Student: A tryptophan sits on one of the helices at this site, which also includes a phenylalanine and several aliphatic residues. What does a binder need for such a surface? The target is an antitoxin Xre/MbcA/ParS-like toxin-binding domain-containing protein from Dyella, and the binder is a nanobody.

The target sequence is: MSNSLLLRILALAERIEPDREAIWEWFFRTPISPYGRTAYELGQDGEGDAVIAFLERAIEASNTSHLDVIPAQAGIL

The starting nanobody is: QLQLVESGGGLVQAGGSMRLSCAASRNVIIILMGWHRQAPGKQRELVAKIKRGTPNYADSVKGRFTISRDNTKNTVYLQMNSLKVEDTAVYYCAALTLGSIDDYWGQGTQVTVSS

Modelled complex:
């Protein structure tokens, strides 16, 4: 995996989790659904764009979780 | 695979208190975690959630319910005080993690408040 890809992944993950050690634990050990593979494995297999897309969607999901709004059933995903 | 396990539900008299627990089955980055409930004949509604230690509540439970997180145990609690019959519902734990863009849901635990 390229150094530029790695730096991009770490920068995006830090927007969700400020603890660098937790990010490294996630990077090496947490399988990402639906792939069933870690960010490290995906990056080594040339699937780094999938990791970036996942992180961008995770950031968006965290930002749309406004606590003053109680959505109907379809808004809880 | 991550599993969420709820516990602590049951029967309680109005005005009483109850504490629900939700434990994640493995260590994972949790972006947010929370409780929803579904009463008979109603749509599922958000009750409380916690994101990076910041709690938030539905207006109907504010001041009576408290959500808290024990990061050492990957466990989230819902302390429910001054319970009302209207709080009767199945309570579901939900979590968004850095392992999936889809939420994980527990199986639910019944809370019944009798007058």
């Amino acid at each position: 995996m390229s150094n530029s890809l790695l730096l991009r992944i770490l920068a995006l993950a830090e927007r969700i989790e400020p603890d660098r050690e937790a990010i490294w634990e996630w990077f090496f050990r947490t399988p990402i659904s639906p792939y069933g593979r870690t960010a490290y494995e995906l990056g080594q297999d040339g699937e780094g764009d999938a990791v970036i897309a996942f992180l961008e969607r995770a950031i968006e999901a965290s930002n749309t979780s406004h606590l003053d709004v109680i959505p109907a059933q379809a808004g809880i995903l | 695979q991550l599993q969420l396990v709820e516990s602590g539900g049951g029967l309680v008299q109005a005005g009483g208190s109850m504490r629900l627990s939700c434990a994640a089955s493995r260590n994972v980055i949790i972006i947010l975690m929370g409780w929803h409930r579904q009463a008979p004949g109603k749509q599922r509604e958000l009750v409380a959630k916690i994101k990076r230690g910041t709690p938030n509540y539905a207006d109907s439970v504010k001041g009576r319910f408290t959500i808290s997180r024990d990061n050492t145990k990957n466990t989230v609690y819902l302390q429910m005080n001054s319970l009302k019959v209207e709080d009767t519902a199945v309570y579901y734990c939900a979590a968004l993690t850095l392992g999936s863009i889809d939420d994980y849901w527990g199986q639910g635990t019944q809370v019944t408040v009798s007058s």

Tutor: All the structures and binding outcomes we discuss are computed, and none is measured. Numbering runs sequentially along each chain, not by an antibody scheme. Your tryptophan is the target's Trp26, and two of the nanobody's three binding loops reach it: CDR1 through Ile29 and CDR3 through Leu98. CDR2 meets the target at Pro18, Ser62, Ser65 and Leu67.

Student: The first design makes Thr97Ala and Asp103Asn in the binder's CDR3. Thr97 only grazes target Phe54, and Asp103 has no consistent contact. What happens?

Tutor: It ranks worse than the start, with no reliable placement on the target. Such sparse contacts don't explain the result. The start remains the best design so far, and each design builds on whichever one holds that place.

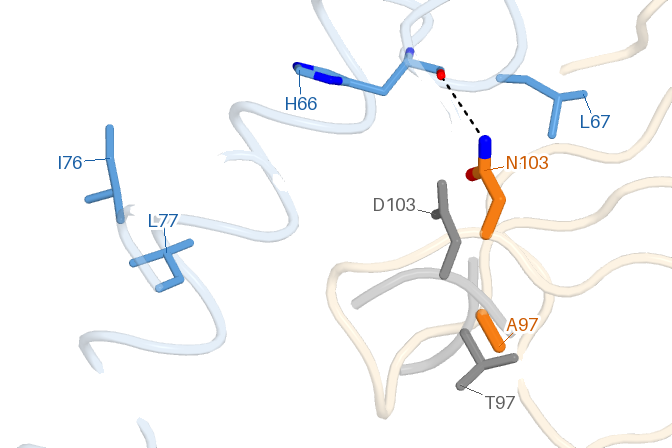
Asp103Asn and Thr97Ala are shown with old side chains in gray, new ones in orange, and target His66, Leu67, Ile76 and Leu77 in blue. Only one of the repeated predictions is pictured each time, with dashes for its possible hydrogen bonds; the text counts only contacts that most of the models share.

Student: What about Ile29Val with Leu98Val? Ile29 rests against target Glu17, Ala22 and Trp26. Leu98 touches target Trp26 and Phe54, and its backbone hydrogen-bonds to Trp26.

Tutor: The calculation strongly disfavors the pair, and the binding geometry becomes uncertain. Each side chain loses a carbon, which may loosen the packing around the tryptophan.

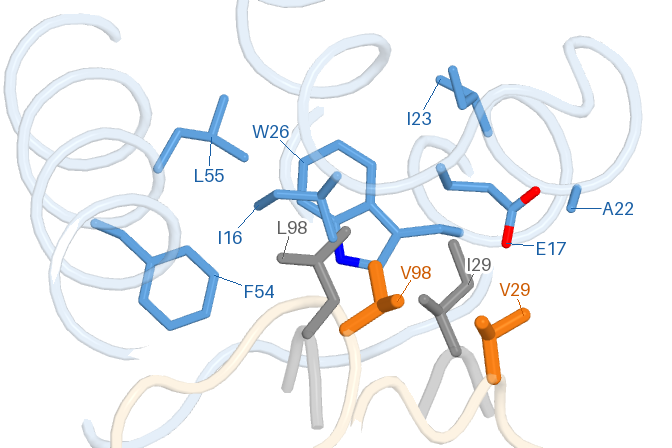
Leu98Val and Ile29Val are overlaid on the earlier pose, with target Glu17, Ala22, Trp26 and Phe54.

Student: Suppose that leucine on target Trp26 and Phe54 grows through Leu98Tyr, while Asp103Val replaces the noncontacting aspartate?

Tutor: That ranks far worse, and no dependable complex emerges. A broad ring with a polar hydroxyl may fit poorly in the leucine's nonpolar space, though Asp103Val could contribute.

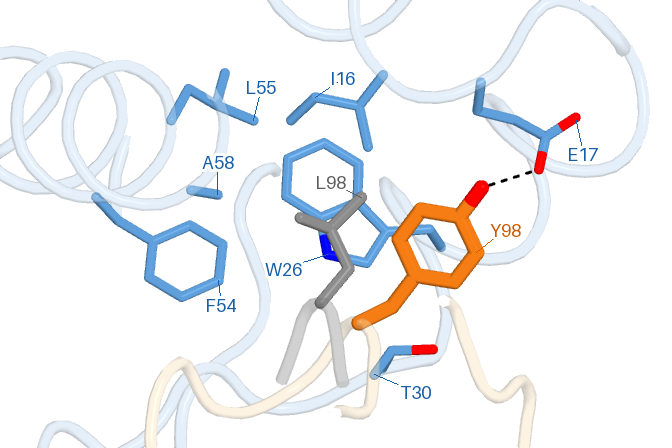
Leu98Tyr appears with target Ile16, Trp26, Phe54 and Leu55.

Student: How does Leu98Val fare alongside Ile101Leu? Both old residues touch target Phe54, with Leu98 also on Trp26 and Ile101 on Arg57.

Tutor: The combination is predicted to be strongly deleterious, and its contacts can't be assigned. Valine branches close to the backbone and may fall short of the surface that leucine reaches.

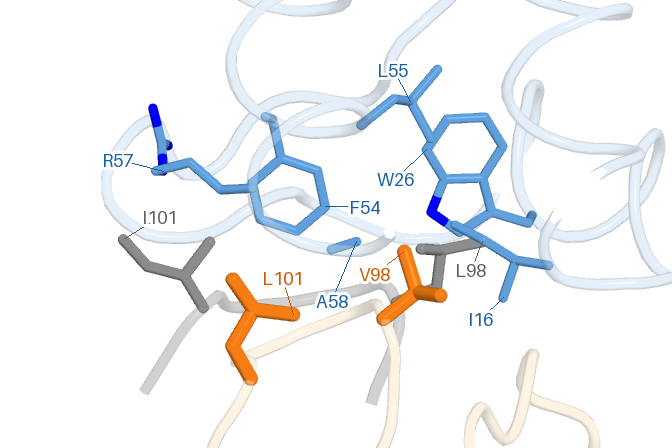
Leu98Val and Ile101Leu are drawn with target Trp26, Phe54, Arg57 and Ala58.

Student: And Thr97Leu with Asp103Ser, replacing the threonine that brushes target Phe54 and the aspartate with no regular partner?

Tutor: This design ranks much worse and lacks a trustworthy pose. Again the contacts offer little explanation. These positions might influence the shape of CDR3.

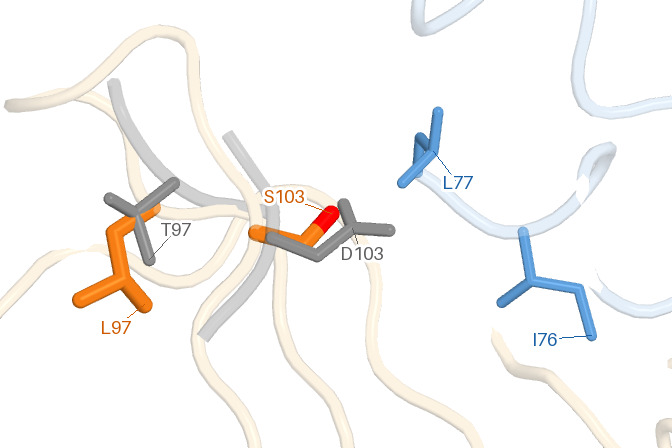
Asp103Ser and Thr97Leu are superimposed on the earlier pose, with target Ile76 and Leu77.

Student: Next are Arg52Met in CDR2 and Ser100Ile in CDR3. Arg52 lies against target Pro18, while Ser100 skims target Ser33 and Phe54. What is predicted?

Tutor: The pair is disfavored, and the nanobody's position is uncertain. Both edits exchange polar side chains for hydrophobic ones, which could be costly if they stay exposed to water.

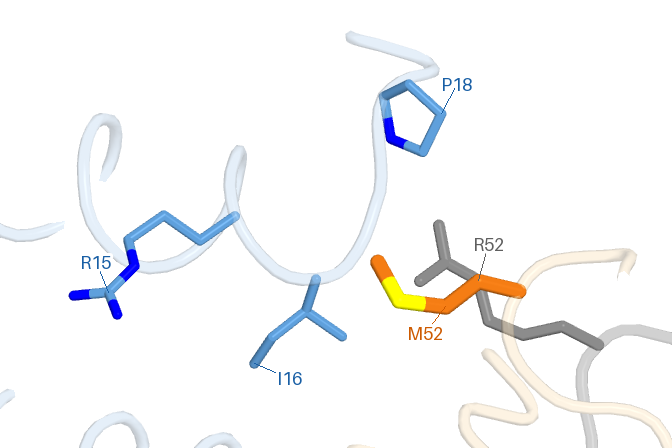
Arg52Met is shown with target Arg15, Ile16 and Pro18.

Student: What do Ile29Trp and Leu98Ile do? Both original residues lean on the target's Trp26.

Tutor: They rank far worse, leaving no credible interface to inspect. Tryptophan adds considerable bulk, while isoleucine keeps leucine's size but moves its branch. Either could spoil a close fit.

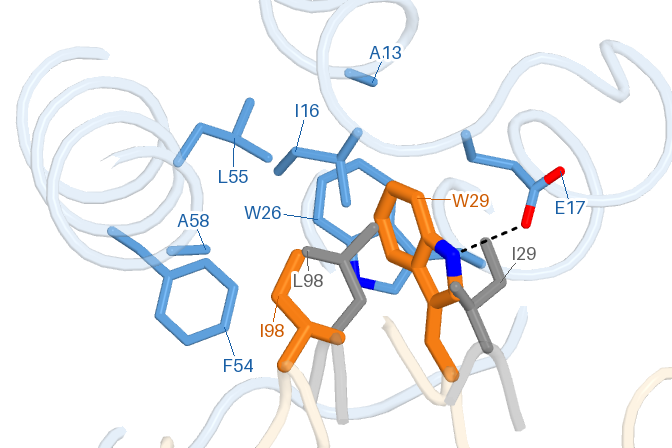
Ile29Trp and Leu98Ile appear with target Ile16, Glu17, Trp26 and Phe54.

Student: Consider Pro55Ile with Leu98Val. The binder's Pro55, in CDR2, has no lasting contact, while Leu98 has target Trp26 and Phe54 as partners.

Tutor: The calculation heavily disfavors this design and can't place it securely. Leu98Val now fares badly with three different companions, which suggests it is the shared problem, although it never appears alone.

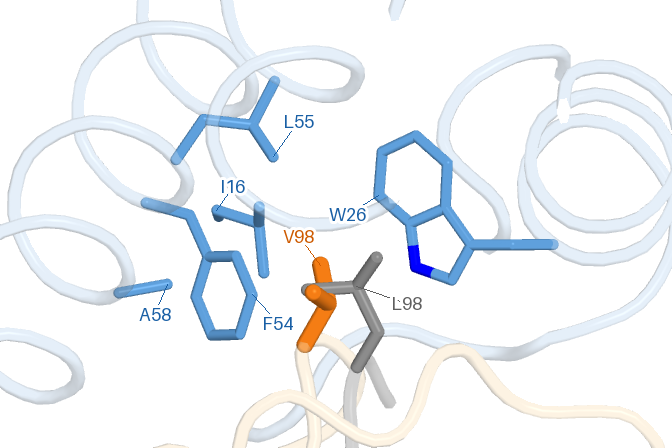
Leu98Val is drawn with target Ile16, Trp26, Phe54 and Leu55.

Student: What if Lys51Gly, Arg52Ile and Leu98Tyr come together? Lys51 touches target Ser62 and hydrogen-bonds to its backbone, Arg52 meets target Pro18, and Leu98 sits against the two aromatic rings.

Tutor: They are predicted to be highly deleterious, with no clear binding mode. Glycine removes the side chain that meets Ser62, and tyrosine may crowd the rings, but the effects can't be separated.

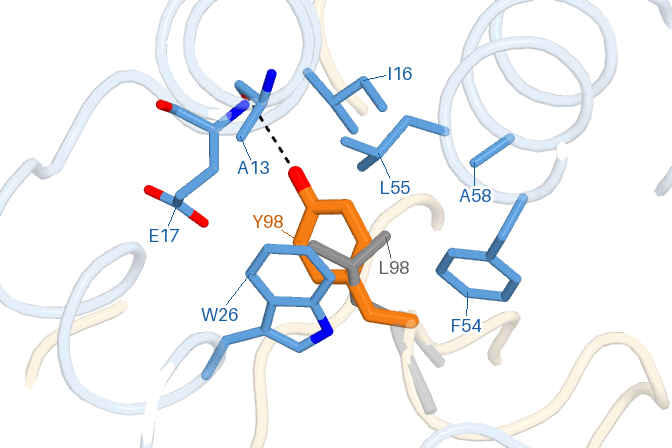
Leu98Tyr is shown with target Ala13, Ile16, Trp26 and Phe54.

Student: How about Ile29Asn and Arg52Tyr? The isoleucine covers target Glu17, Ala22 and Trp26, and the arginine touches target Pro18.

Tutor: That ranks far worse, and the pose is unreliable. Polar asparagine is plausibly a poor partner for alanine and a tryptophan ring, though the tyrosine may share responsibility.

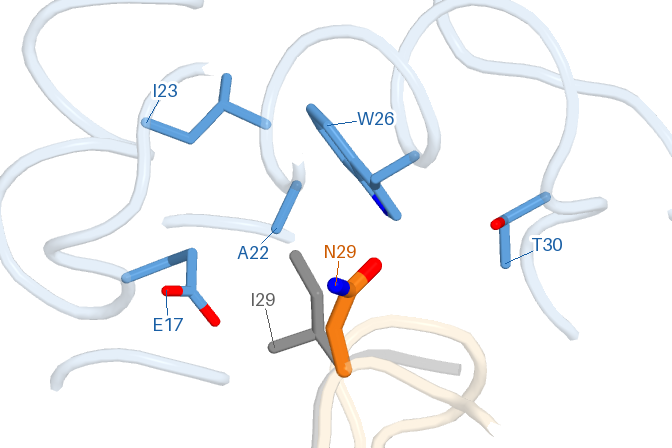
Ile29Asn appears with target Glu17, Ala22, Ile23 and Trp26.

Student: Still from the starting sequence, what comes of Leu96Ile and Asp103Pro? Leu96 contacts target Ala61, and Asp103 has no steady partner.

Tutor: This ranks better and becomes the best design so far, so both edits carry forward. Ile96 keeps target Ala61, and Pro103 makes no regular contact. Binder Ile101 gains target Ala58, while binder Leu98 loses target Phe54. Proline and isoleucine both restrict the backbone, so they may steady CDR3, but neither can be credited alone.

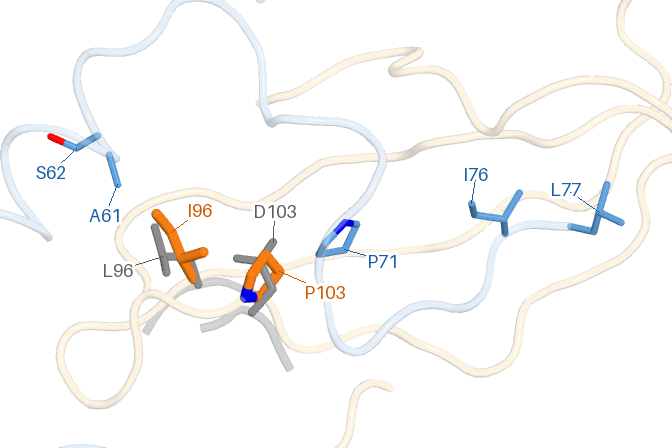
Leu96Ile and Asp103Pro are drawn with target Ala61, Ser62, Pro71 and Ile76.

Student: In that design, Ile31 of CDR1 touches target Ile16, Ala58 and Ser62, and Ile101 touches target Phe54, Arg57 and Ala58. What about Ile31Val with Ile101Leu?

Tutor: The calculation favors them, and both join the best design so far. Each new residue keeps its predecessor's partners. Binder Leu98 now reaches target Leu55, and target Leu67 meets binder Lys49 in place of the framework's His36. Small changes in hydrophobic shape may let the loops settle more closely. The result also casts further suspicion on Leu98Val in its earlier pairing with Ile101Leu.

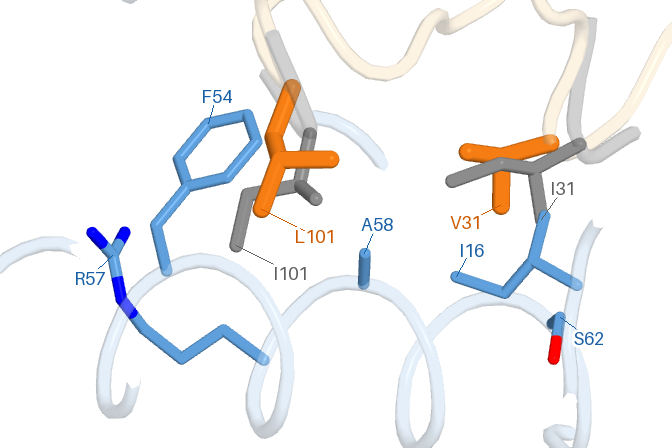
Ile101Leu and Ile31Val are shown with target Ile16, Phe54, Arg57, Ala58 and Ser62.

Student: Now take Val31Leu, Ile96Met and Leu98Phe. Val31 meets target Ile16, Ala58 and Ser62, Ile96 just grazes target Ala61, and Leu98 lies against target Trp26, Phe54 and Leu55.

Tutor: Together they rank far worse, without a dependable pose. All three side chains become longer or bulkier, so they may overfill the interface.

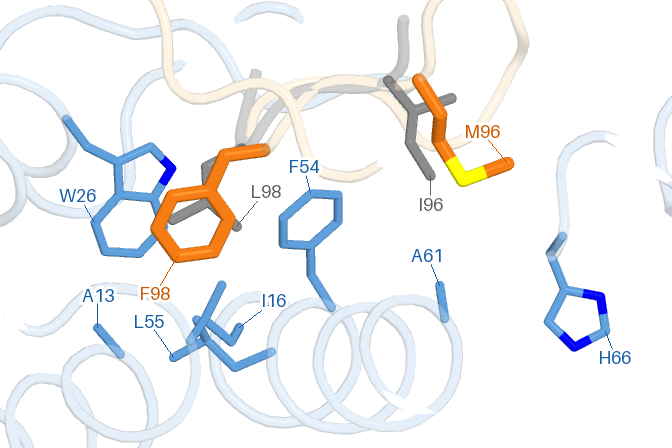
Leu98Phe and Ile96Met appear with target Trp26, Phe54, Leu55 and Ala61.

Student: What of Lys49Trp and Ala94Tyr? Lys49 hydrogen-bonds to the backbone of target Thr64 and touches Leu67, while Ala94 has no persistent contact.

Tutor: The pair is predicted to be deleterious. The nanobody shifts, with Trp49 resting on target Ser65 and Tyr94 finding no stable partner. Binder Arg52 leaves target Pro18 and bonds to the backbone of Arg15. The lost lysine bond or the added bulk could be responsible.

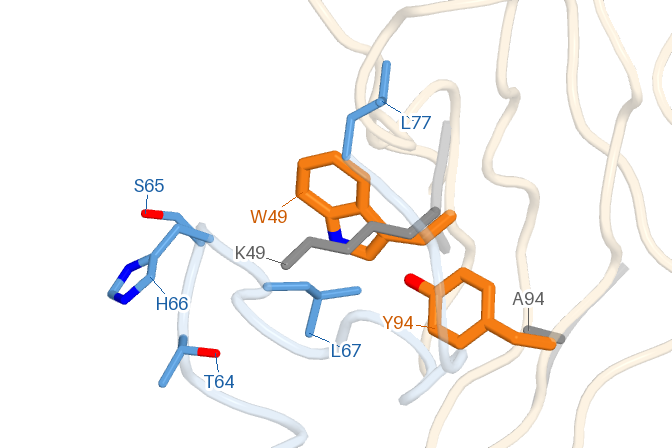
Lys49Trp and Ala94Tyr are drawn with target Thr64, Ser65, His66 and Leu67.

Student: And Met33Ala, Gly99Glu and Ser100Asp? Binder Met33 has no consistent contact. Gly99 shares a backbone-to-backbone hydrogen bond with target Ser33, and Ser100 lightly touches that serine and Phe54.

Tutor: These are predicted to be beneficial, and all three enter the best design so far. Glu99 keeps the backbone bond and adds contact with target Thr30, Asp100 settles against target Ser33, and Ala33 still has no regular partner. Binder Arg52 moves from target Pro18 to Arg15, bonding to its backbone, and binder His36 replaces Lys49 against target Leu67. The extra contact from CDR3 may help, but no salt bridge appears, and the alanine's share is unknown.

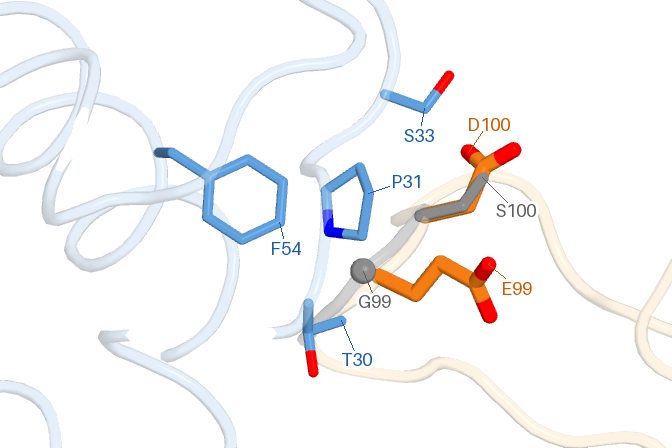
Gly99Glu and Ser100Asp are shown with target Thr30, Pro31, Ser33 and Phe54.

Student: How do Lys51Leu and Leu101Tyr compare with that? Lys51 now touches target Ser62 and hydrogen-bonds to Asn63, while Leu101 covers target Phe54, Arg57 and Ala58.

Tutor: They are strongly disfavored. Leu51 keeps Ser62 but can't bond to Asn63. Tyr101 retains Phe54 and Arg57, even hydrogen-bonding to the arginine, but loses Ala58. Binder Ile96 gains target Ala61, yet binder Val31, Arg52 and Leu98 lose their packing against target Ala58, Arg15 and Leu55, respectively. The larger ring may disturb its neighbors, and the new bond apparently doesn't offset the losses.

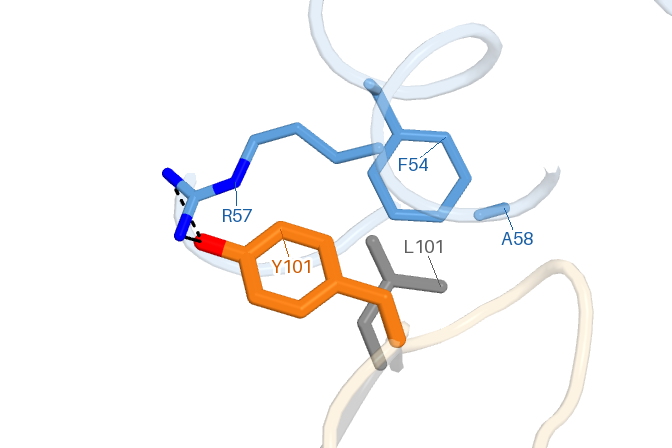
Leu101Tyr appears with target Phe54, Arg57 and Ala58.

Student: What follows from Lys49Arg, Leu98Asn and Glu99Tyr? Lys49 only brushes target Thr64 and Ser65. Leu98 nestles among target Ile16, Trp26, Phe54 and Leu55, and Glu99 meets target Thr30 and Ser33.

Tutor: The design ranks far worse, and its placement is unresolved. Asparagine is close to leucine in size, but burying its amide among hydrophobic residues is probably costly. The other edits may add to that.

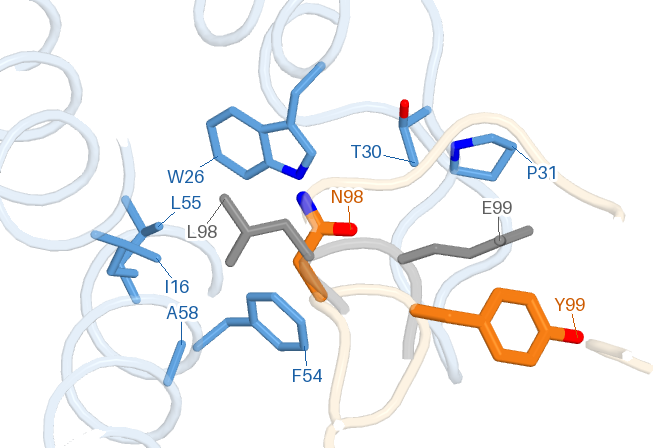
Leu98Asn and Glu99Tyr are drawn with target Ile16, Trp26, Thr30, Phe54 and Leu55.

Student: What about Arg52Tyr with Leu101Pro? Arg52 lies along target Arg15 and Ile16, bonding to the Arg15 backbone, and Leu101 rests on target Phe54, Arg57 and Ala58.

Tutor: This one ranks worse. Tyr52 keeps Ile16 and bonds to target Ser62 instead of Arg15, while Pro101 keeps the leucine's partners. Binder Leu32, Ala94 and Ile96 gain contacts, but binder Val31 loses target Ser62 and binder Leu98 loses target Phe54. Proline here may distort CDR3, or the Arg15 bond may be the more useful one.

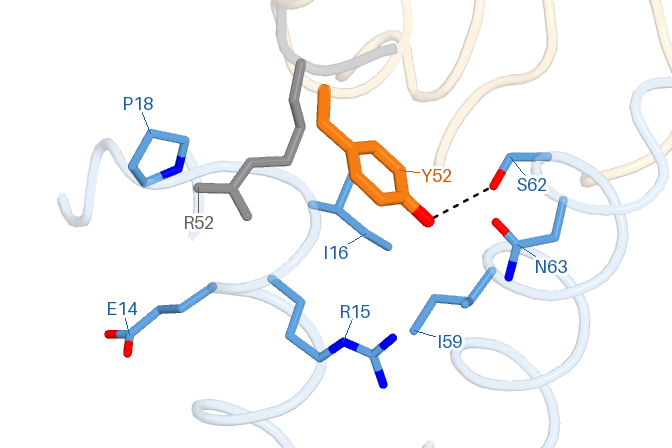
Arg52Tyr is shown with target Arg15, Ile16, Pro18 and Ser62.

Student: Which design is best overall?

Tutor: The one combining Ile31Val, Met33Ala, Leu96Ile, Gly99Glu, Ser100Asp, Ile101Leu and Asp103Pro. It ranks far better than the start, and its interface is predicted with confidence.

Its sequence is: QLQLVESGGGLVQAGGSMRLSCAASRNVIIVLAGWHRQAPGKQRELVAKIKRGTPNYADSVKGRFTISRDNTKNTVYLQMNSLKVEDTAVYYCAAITLEDLDPYWGQGTQVTVSS

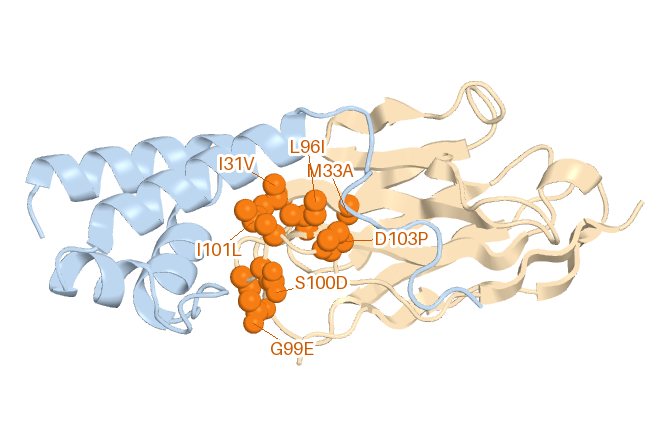
The whole final complex has the target in pale blue, the binder in pale orange, and side chains that differ from the start as orange spheres.

Student: So what does this target want from a binder?

Tutor: The predictions favor a center of closely fitted aliphatic side chains. Binder Leu98 sits among target Ile16, Trp26, Phe54 and Leu55, with a backbone bond to Trp26. Around it, Ile29 covers target Ala22 and Trp26, Val31 meets target Ile16, Ala58 and Ser62, and Leu101 lies on target Phe54, Arg57 and Ala58.

Beyond that center, they favor polar residues: binder Lys51 and Arg52 bonding to target Asn63 and the Arg15 backbone, and binder Glu99 and Asp100 beside target Thr30 and Ser33. Binder Leu32 and His36 also touch target Leu67. Positions with little contact, such as the binder's 97 and 103, may matter through loop shape.

Above all, they favor keeping leucine at 98, since every design that makes it shorter, differently branched, aromatic or polar ranks far worse. Designs that replace Ile29, Lys51 or Arg52, or put tyrosine or proline at 101, are also disfavored. Because the edits always come in groups, each of these preferences remains an inference.